Interviewer: The target is a DUF2218 domain-containing protein from Actinomycetes: MTTHKTTLRSHADVSTPRGERWRKQLASHLGRRCEVVHDDDTITLLLAGGACAMTYDDTALHLAATGPDEGALSQVRHVIAVHLERFAADEGLHVVWDRA

The starting design is an antibody Fv: VH: DVQLQESGPSLVKPSQTLSLTCSVTGDSVTNSKYSWIRKFPGNRLEYMGYVSRTGKIKYNPSLKSRISITRDTSKNQYYLDLNSVTTEDTATYYCANTYRGYWGQGTLVTVSA VL: DIVLTQSPATLSVTPGNSVSLSCRASQSLDLFLHWYQQKSHESPRLLIKYIDMLNSGIPSRFRGRGRGTRFRLSINSVETEDFGMYFCQQSDDFPYTFGGGTKLEIK

Structure prediction before any mutation:
Amino acid sequence: MTTHKTTLRSHADVSTPRGERWRKQLASHLGRRCEVVHDDDTITLLLAGGACAMTYDDTALHLAATGPDEGALSQVRHVIAVHLERFAADEGLHVVWDRA
Amino acid sequence: DVQLQESGPSLVKPSQTLSLTCSVTGDSVTNSKYSWIRKFPGNRLEYMGYVSRTGKIKYNPSLKSRISITRDTSKNQYYLDLNSVTTEDTATYYCANTYRGYWGQGTLVTVSA
Amino acid sequence: DIVLTQSPATLSVTPGNSVSLSCRASQSLDLFLHWYQQKSHESPRLLIKYIDMLNSGIPSRFRGRGRGTRFRLSINSVETEDFGMYFCQQSDDFPYTFGGGTKLEIK
């Protein structure tokens, strides 16, 4: 039975022509520390008490963070953004999260 | 909100199996990684192992396959079995969700003849 | 296994003064270093996660910083309830490990 708690969500669309590369690098690096779930064209990292689903197109990497509370959501966003910005430092990427 | 509580014996004889239960309320045991951690006399903490969201298990190699962690999703519990205990296994045992900072109150298990 | 070395082992401070506790790792921890407080007869309490993220309900006088192998926990204007043990913990590589702890006590 699923809980009746509202899942908190936050999204970021990161402008980059290299979405596939950055998604692969995030999954490879963080997959040492968390479970990685593949479902069709989506890779989801189960980390930091929540999750981050990753998709991409030719112009962007799309990040969908979820958590059961604000603390877990903040953790997910933090871990993902720090790593992506580090990996893509030469591209100058910055992750900006909306609030759902 | 989320609460964890250890239960089991407080005294175990050498060579026996130490068996503990962690009861989780306020969250499903399948929603996060749940761990067993122990604190020895002298304030040394040891991360013993975990069961993941999907049911995968990892054990600290230092326990040399003496450890077993299992989960019962219908009871919302997970378990620790530590075989062939010695007095050096005397410790306070905690169940924990370290991602979210939730710990049980801890249970002291003494291994003594 | 990753060894975490905490120093000093004991730190005596007068309430109102500020302190800084050290944690050194035997290899780079990336982001995966956390800080706990444990008082006598209590469970560990998560203070700081992922180097510098303050856990919910933790006073802002606690701050984490560091990178690579060198990490610090700062407590600005120590209060009487802050006395106790402090542990760093890594979740970078399994088995996860704890430091040996720093005892913060009244001067």
């Amino acid at each position: 039975m699923t809980t009746h708690k509202t899942t908190l969500r936050s999204h970021a669309d990161v402008s980059t022509p290299r979405g596939e590369r950055w998604r692969k690098q995030l999954a490879s690096h963080l997959g040492r520390r968390c479970e990685v779930v593949h479902d069709d064209d989506t890779i989801t990292l189960l980390l930091a008490g929540g999750a981050c689903a990753m998709t991409y197109d030719d112009t962007a990497l799309h990040l969908a963070a979820t958590g059961p509370d604000e603390g877990a959501l903040s953790q997910v966003r933090h871990v993902i953004a720090v790593h992506l910005e580090r990996f893509a430092a030469d591209e100058g990427l910055h992750v900006v999260w909306d609030r759902a | 909100d989320v609460q964890l509580q250890e239960s089991g014996p407080s005294l175990v004889k050498p060579s026996q199996t130490l068996s503990l239960t962690c009861s989780v309320t306020g969250d499903s045991v399948t929603n996060s990684k749940y761990s067993w951690i122990r604190k020895f006399p002298g304030n040394r903490l040891e991360y013993m192992g975990y069961v993941s969201r999907t049911g995968k298990i990892k054990y600290n190699p230092s326990l040399k396959s003496r450890i077993s962690i299992t989960r019962d999703t219908s009871k919302n519990q997970y378990y620790l079995d530590l075989n062939s205990v010695t007095t050096e296994d005397t410790a306070t045992y905690y169940c924990a969700n370290t991602y979210r900072g939730y710990w049980g109150q801890g249970t002291l298990v003494t291994v003594s003849a | 296994d990753i060894v975490l070395t905490q120093s000093p082992a004991t730190l005596s401070v007068t309430p109102g003064n500020s302190v800084s506790l050290s944690c050194r790792a035997s290899q780079s921890l990336d982001l995966f270093l956390h800080w706990y407080q444990q008082k006598s007869h209590e469970s560990p309490r998560l203070l700081i996660k992922y180097i510098d993220m303050l856990n919910s309900g933790i006073p802002s006088r606690f701050r984490g910083r560091g990178r690579g192998t060198r990490f610090r926990l700062s407590i600005n204007s120590v209060e009487t309830e802050d006395f106790g043990m402090y542990f760093c913990q890594q979740s970078d590589d399994f088995p996860y490990t704890f430091g040996g702890g720093t005892k913060l006590e009244i001067k």

How does it sit?

Designer: VL lies against the target's helices, around R33 and from Q75 to R86, while VH reaches E35, L46 and the loops bearing G49 and D69. Binder residues carry VH or VL, numbered sequentially along each chain; bare residues are the target's. Every structure, gain, loss and tie here is computed, not measured.

Interviewer: What does VH R53F + VL Y96H do?

Designer: VH R53 rests on L46 and hydrogen-bonds to the G50 backbone; VL Y96 grazes R33. The prediction comes out about level, so the parent sequence, our best so far, stays. Phenylalanine keeps the L46 contact without the bond, and histidine makes no lasting contact, suggesting that bond is dispensable.

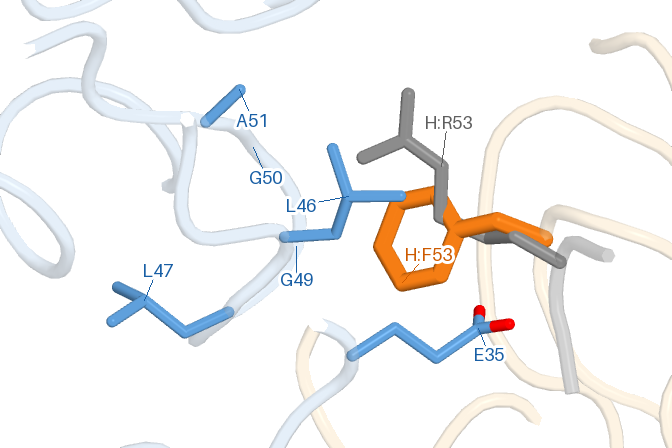
VH R53F near L46 and G50, with the old side chain gray, the new orange and target residues blue. Dashes in these pictures mark polar contacts in a single prediction; some don't hold up in repeat predictions, and the text doesn't count them.

Interviewer: And VH R53P + VH Y99L?

Designer: VH R53 sits as before; VH Y99 covers A48 and G49, its backbone bonding to Q75. This step comes out ahead and becomes the parent sequence. Proline still meets L46, and leucine preserves tyrosine's contacts. Proline may steady its loop, though neither swap is isolated.

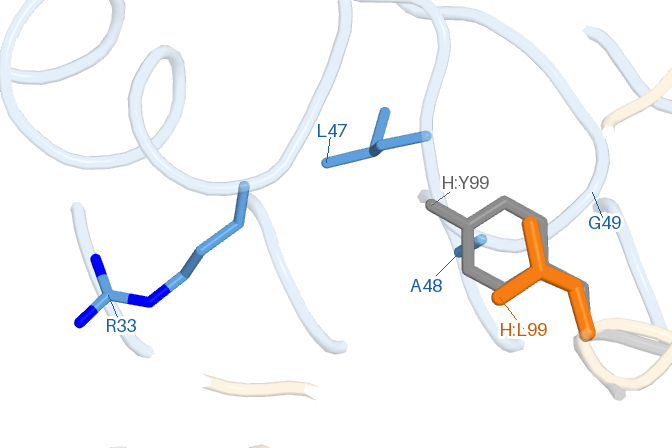
VH Y99L beside A48 and G49.

Interviewer: What about VH S52D + VL K49R?

Designer: VH S52 hydrogen-bonds to E35, and VL K49 to Q75. The pair falls behind in the prediction. Arginine adds a bond to the G71 backbone, but aspartate sits near E35, which also loses a bond from VH T54. Repulsion between the acids is a likely cause.

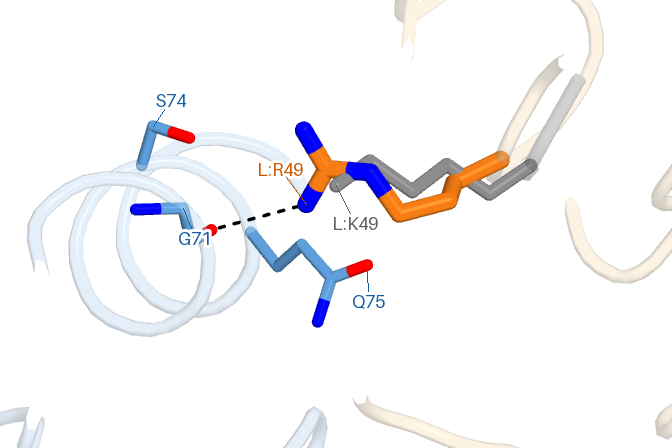
VL K49R beside G71 and Q75.

Interviewer: How does VH D27P + VH R100H + VL M53S fare?

Designer: VH D27 has no stable partner, VH R100 forms a salt bridge with D69, and VL M53 lies across S74, Q75 and H78. This comes out far behind. Proline grazes K5, histidine bonds to the G49 backbone and serine to Q75, but the bridge and other Q75 bonds disappear, probably outweighing those gains.

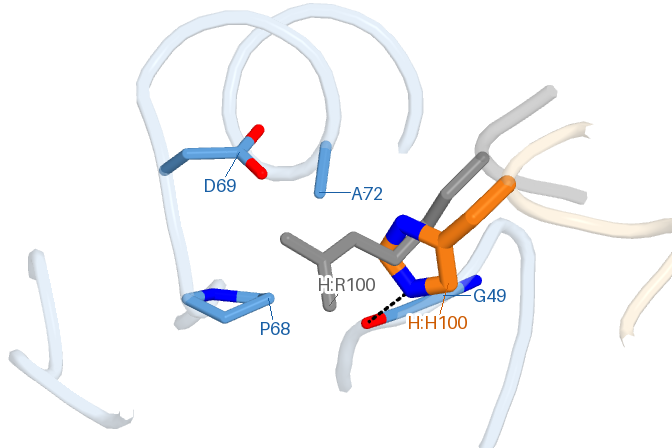
VH R100H near G49, P68 and D69.

Interviewer: And VH P53H + VL M53L?

Designer: VH P53 touches L46; VL M53 spans S74, Q75 and H78. The prediction puts this far behind. Histidine keeps L46 and leucine gives up only S74, so the contacts don't explain so large a drop.

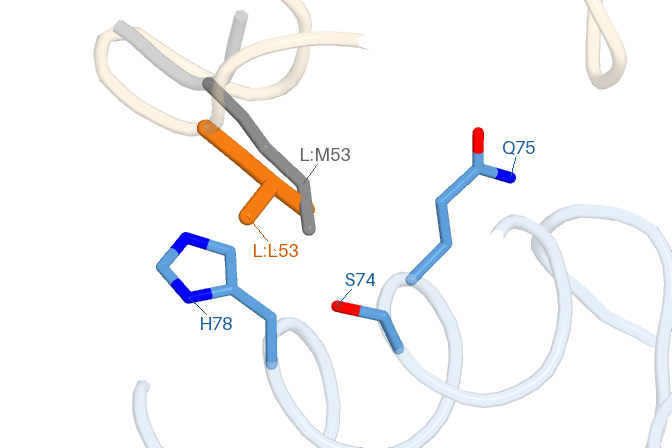
VL M53L beside S74, Q75 and H78.

Interviewer: What happens with VH P53D + VH T54D + VL D30G?

Designer: VH P53 meets L46, VH T54 bonds to E35, and VL D30 bonds to H29 and H83 while pairing with R86. The step lands far behind, with no reliable placement on the target. Plausibly the added acids repel E35, while glycine removes a well-matched charge.

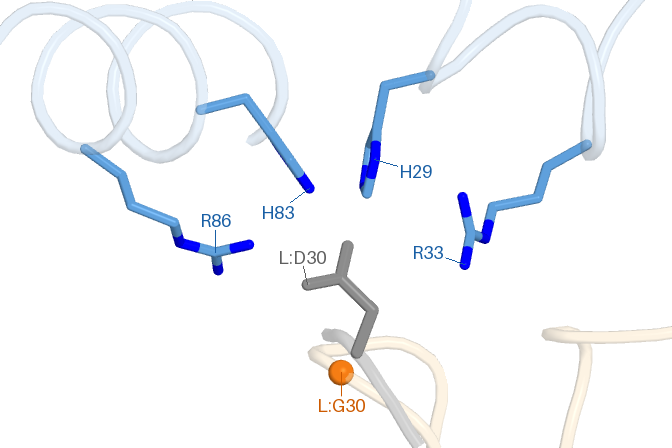
VL D30G, laid onto the parent's pose, near H29, H83 and R86.

Interviewer: And VL F32L + VL Y50N + VL Y96W?

Designer: VL F32 leans on R33 and H83, VL Y50 covers A48, Q75 and V79, and VL Y96 skims R33. This comes out far behind, and its binding geometry is uncertain. Losing the rings at VL 32 and 50 may remove broad packing surfaces.

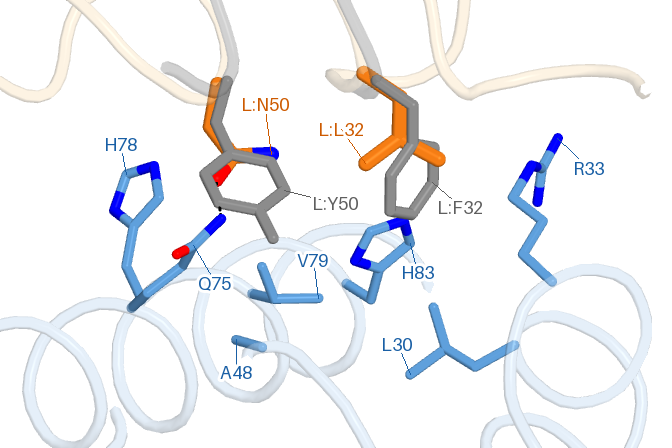
VL Y50N + VL F32L near R33, V79 and H83.

Interviewer: What of VH Y102H + VL D92G?

Designer: VH Y102 brushes D69, and VL D92 forms a salt bridge with R33. In the prediction, the pair trails far behind. Histidine holds no contact, and glycine offers R33 only a backbone hydrogen bond, probably a poor substitute for opposite charge.

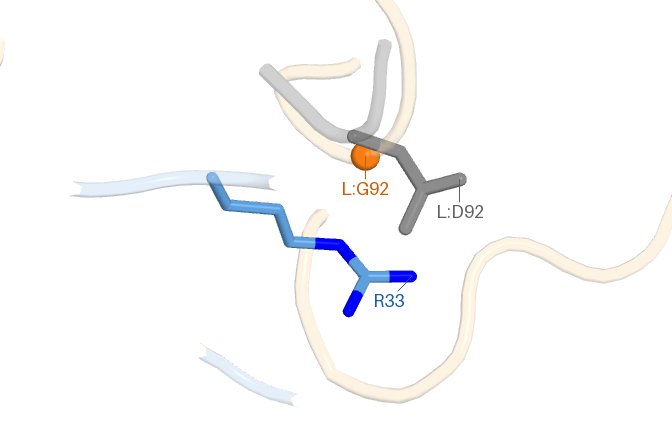
VL D92G beside R33.

Interviewer: How about VH S32D + VH L99D?

Designer: VH S32 just reaches G49; VH L99 covers A48 and G49, with a backbone bond to Q75. This comes out ahead and is carried forward. VH D32 now sits against G49, while VH D99 keeps A48 and the Q75 bond. Neither acid gains a salt bridge, so the reason is unclear.

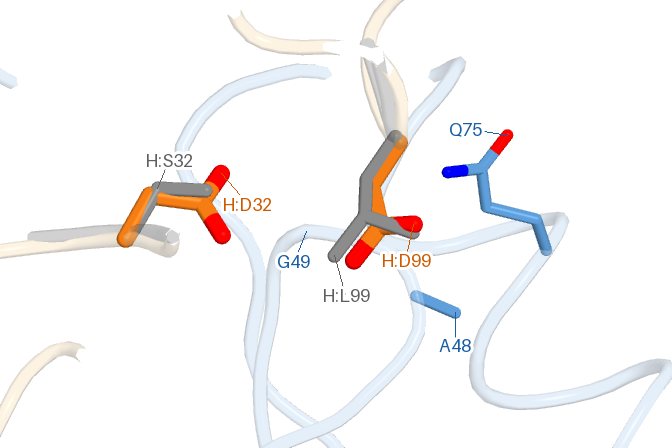
VH L99D + VH S32D near A48, G49 and Q75.

Interviewer: And VH Y34W + VL M53L + VL N55Q?

Designer: Only VH Y34 and VL N55 lack lasting contacts; VL M53 lies along S74, Q75 and H78. The prediction places this ahead, making it the parent sequence. Tryptophan stays off the target, leucine keeps Q75 and H78, and glutamine bonds to Q75. VL K49 loses its Q75 bond, and VH D32 its G49 contact. Glutamine's longer reach may help, but the credit can't be divided.

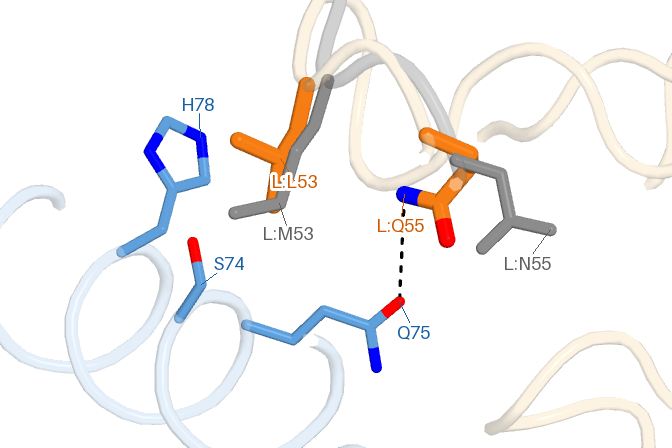
VL M53L + VL N55Q beside Q75 and H78.

Interviewer: What does VH K56G + VH Y102Q + VL F32V do?

Designer: VH K56 grazes E35, VH Y102 grazes D69, and VL F32 spans R33 and H83. It comes out far behind. Glycine still skims E35, glutamine leaves D69, and valine reaches only R33. Lost H83 packing may matter, even though VL D30 gains a bridge to R33.

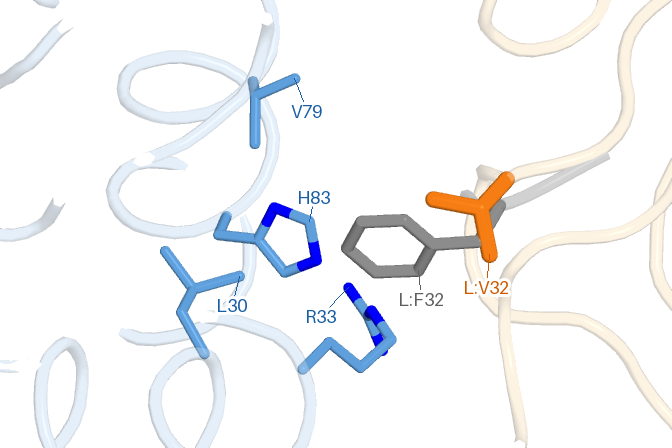
VL F32V near R33 and H83.

Interviewer: And VH T54S + VL D30S + VL L53P?

Designer: VH T54 holds E35, VL D30 engages H29, H83 and R86, and VL L53 touches Q75 and H78. The predicted result is far behind. VH S54 keeps its bonds but loses packing, VL S30 gives up H29 and the R86 salt bridge, and proline leaves Q75. The missing charge probably contributes.

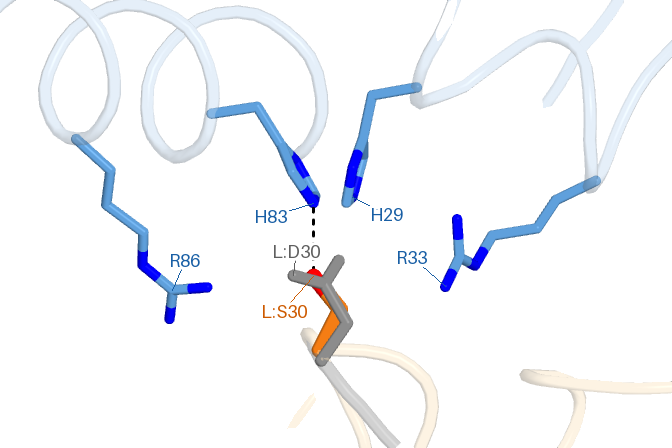
VL D30S near H29, H83 and R86.

Interviewer: What about VH S52H + VL F32P + VL Y50L?

Designer: VH S52 bonds to E35, while the VL rings cover R33, H83, A48, Q75 and V79. This step comes out far behind. The binder shifts, histidine and proline find no stable partners, leucine settles on Q75 and H78, and VH T54 releases E35. The original residues may jointly set the orientation.

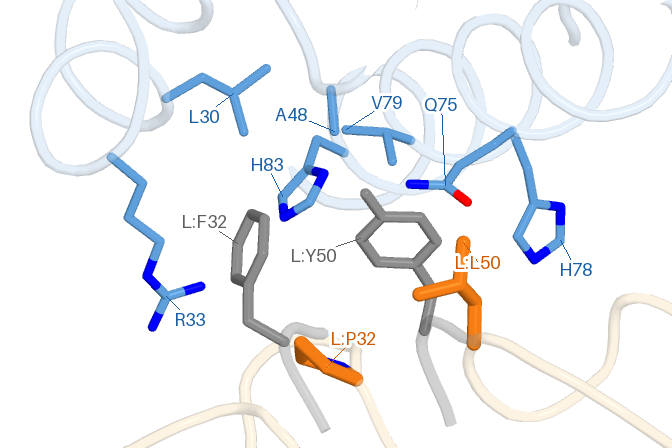
VL Y50L + VL F32P near R33, Q75 and H78.

Interviewer: And VL F32V + VL Y50Q + VL Y96G?

Designer: VL F32 and VL Y50 lie against the helices, while VL Y96 has no persistent contact. The prediction leaves this far behind, without a trustworthy pose. New contacts can't be read, but removing the interface rings again looks costly.

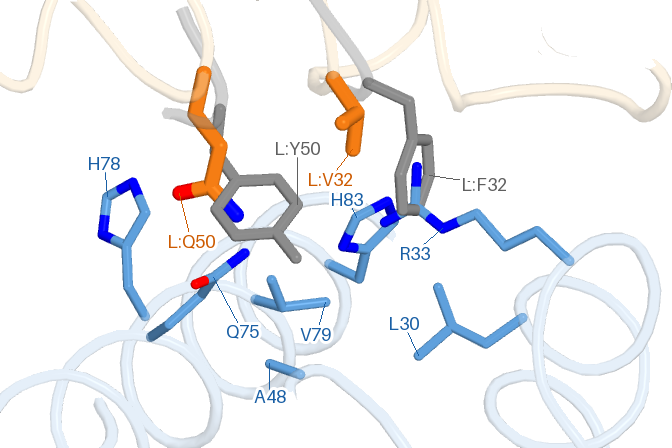
VL Y50Q + VL F32V near R33, Q75 and V79.

Interviewer: How does VH S52I + VL F32W fare?

Designer: VH S52 bonds to E35; VL F32 meets R33 and H83. The pair comes out far behind. Tryptophan adds L30 and V79, but isoleucine's side chain cannot hydrogen-bond, and VH T54 loses E35 too. Extra packing apparently fails to repay that loss, though tryptophan's bulk could itself be harmful.

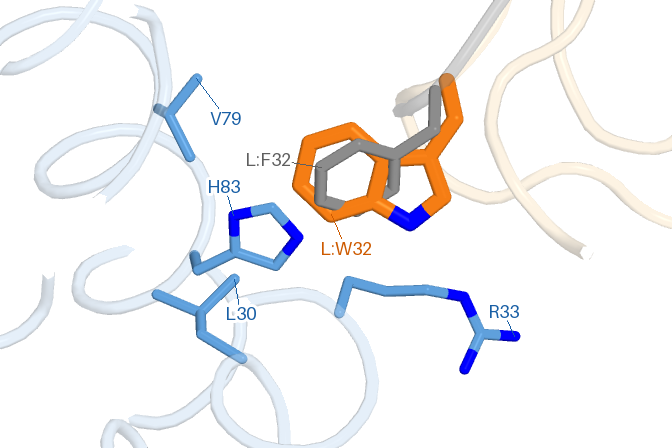
VL F32W among L30, R33, V79 and H83.

Interviewer: What of VH D99V + VH R100H?

Designer: VH D99 touches A48 and bonds to Q75; VH R100 rests on G49 and P68 and pairs with D69. This falls far behind in the prediction. Valine retains only A48, histidine only G49. Shorter and mostly neutral, histidine probably cannot stand in for arginine at D69.

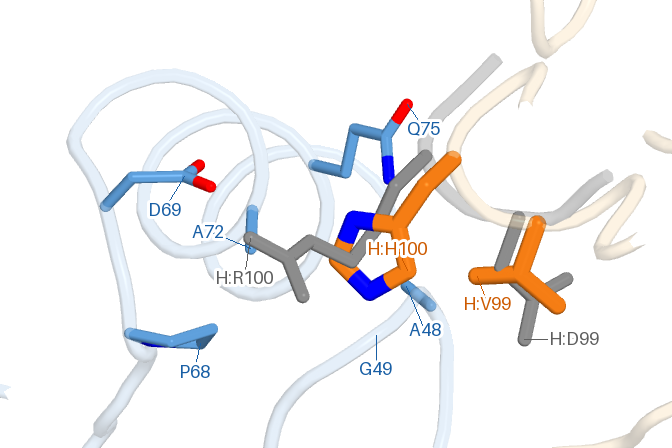
VH R100H + VH D99V near A48, D69 and Q75.

Interviewer: And VH D99L + VL S91Y?

Designer: VH D99 holds A48 and Q75, and VL S91 brushes R33. This comes out far behind. Tyrosine gains nothing, leucine lacks the Q75 bond, and VH R100 moves from G49 and P68 to A48. Leucine made that bond in an earlier parent sequence, so tyrosine or the changed surroundings may be responsible.

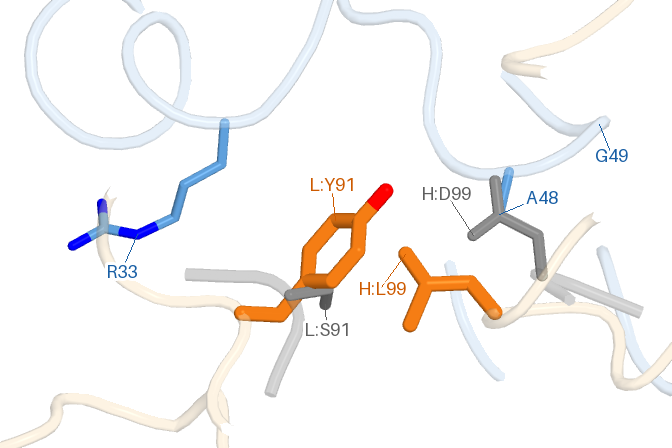
VH D99L + VL S91Y near R33, A48 and G49.

Interviewer: Which design is best overall?

Designer: The one carrying VH S32D + VH Y34W + VH R53P + VH Y99D + VL M53L + VL N55Q. It comes out far ahead of the start, with a confidently predicted interface: VH: DVQLQESGPSLVKPSQTLSLTCSVTGDSVTNDKWSWIRKFPGNRLEYMGYVSPTGKIKYNPSLKSRISITRDTSKNQYYLDLNSVTTEDTATYYCANTDRGYWGQGTLVTVSA VL: DIVLTQSPATLSVTPGNSVSLSCRASQSLDLFLHWYQQKSHESPRLLIKYIDLLQSGIPSRFRGRGRGTRFRLSINSVETEDFGMYFCQQSDDFPYTFGGGTKLEIK

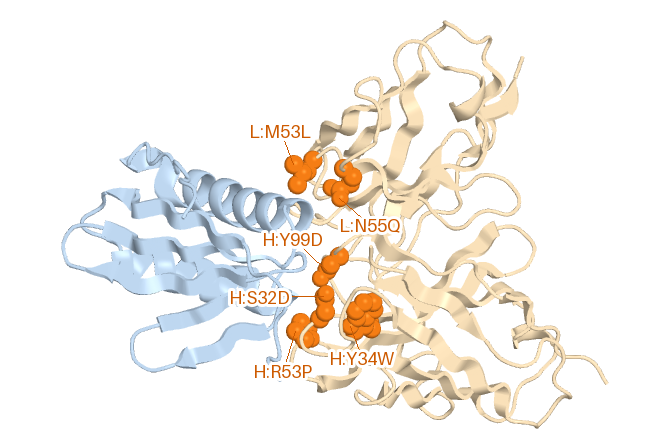
The final complex, target pale blue and binder pale orange, with changed side chains as orange spheres.

Interviewer: What does this target want from a binder?

Designer: The predictions favor matched charges: acids at VL 30 and VL 92 facing R86 and R33, and arginine at VH 100 facing D69. They favor small hydroxyl side chains at VH 52 and VH 54 for E35, and phenylalanine at VL 32 and tyrosine at VL 50 against the helices. Proline at VH 53 suits L46, while Q75 takes hydrogen bonds from glutamine at VL 55 and the backbone of VH D99.

They disfavor acids near E35, bulk at VH 52, shrinking those aromatic residues and trading salt bridges for neutral hydrogen bonds. Because the swaps come in groups, each single-position preference remains an inference.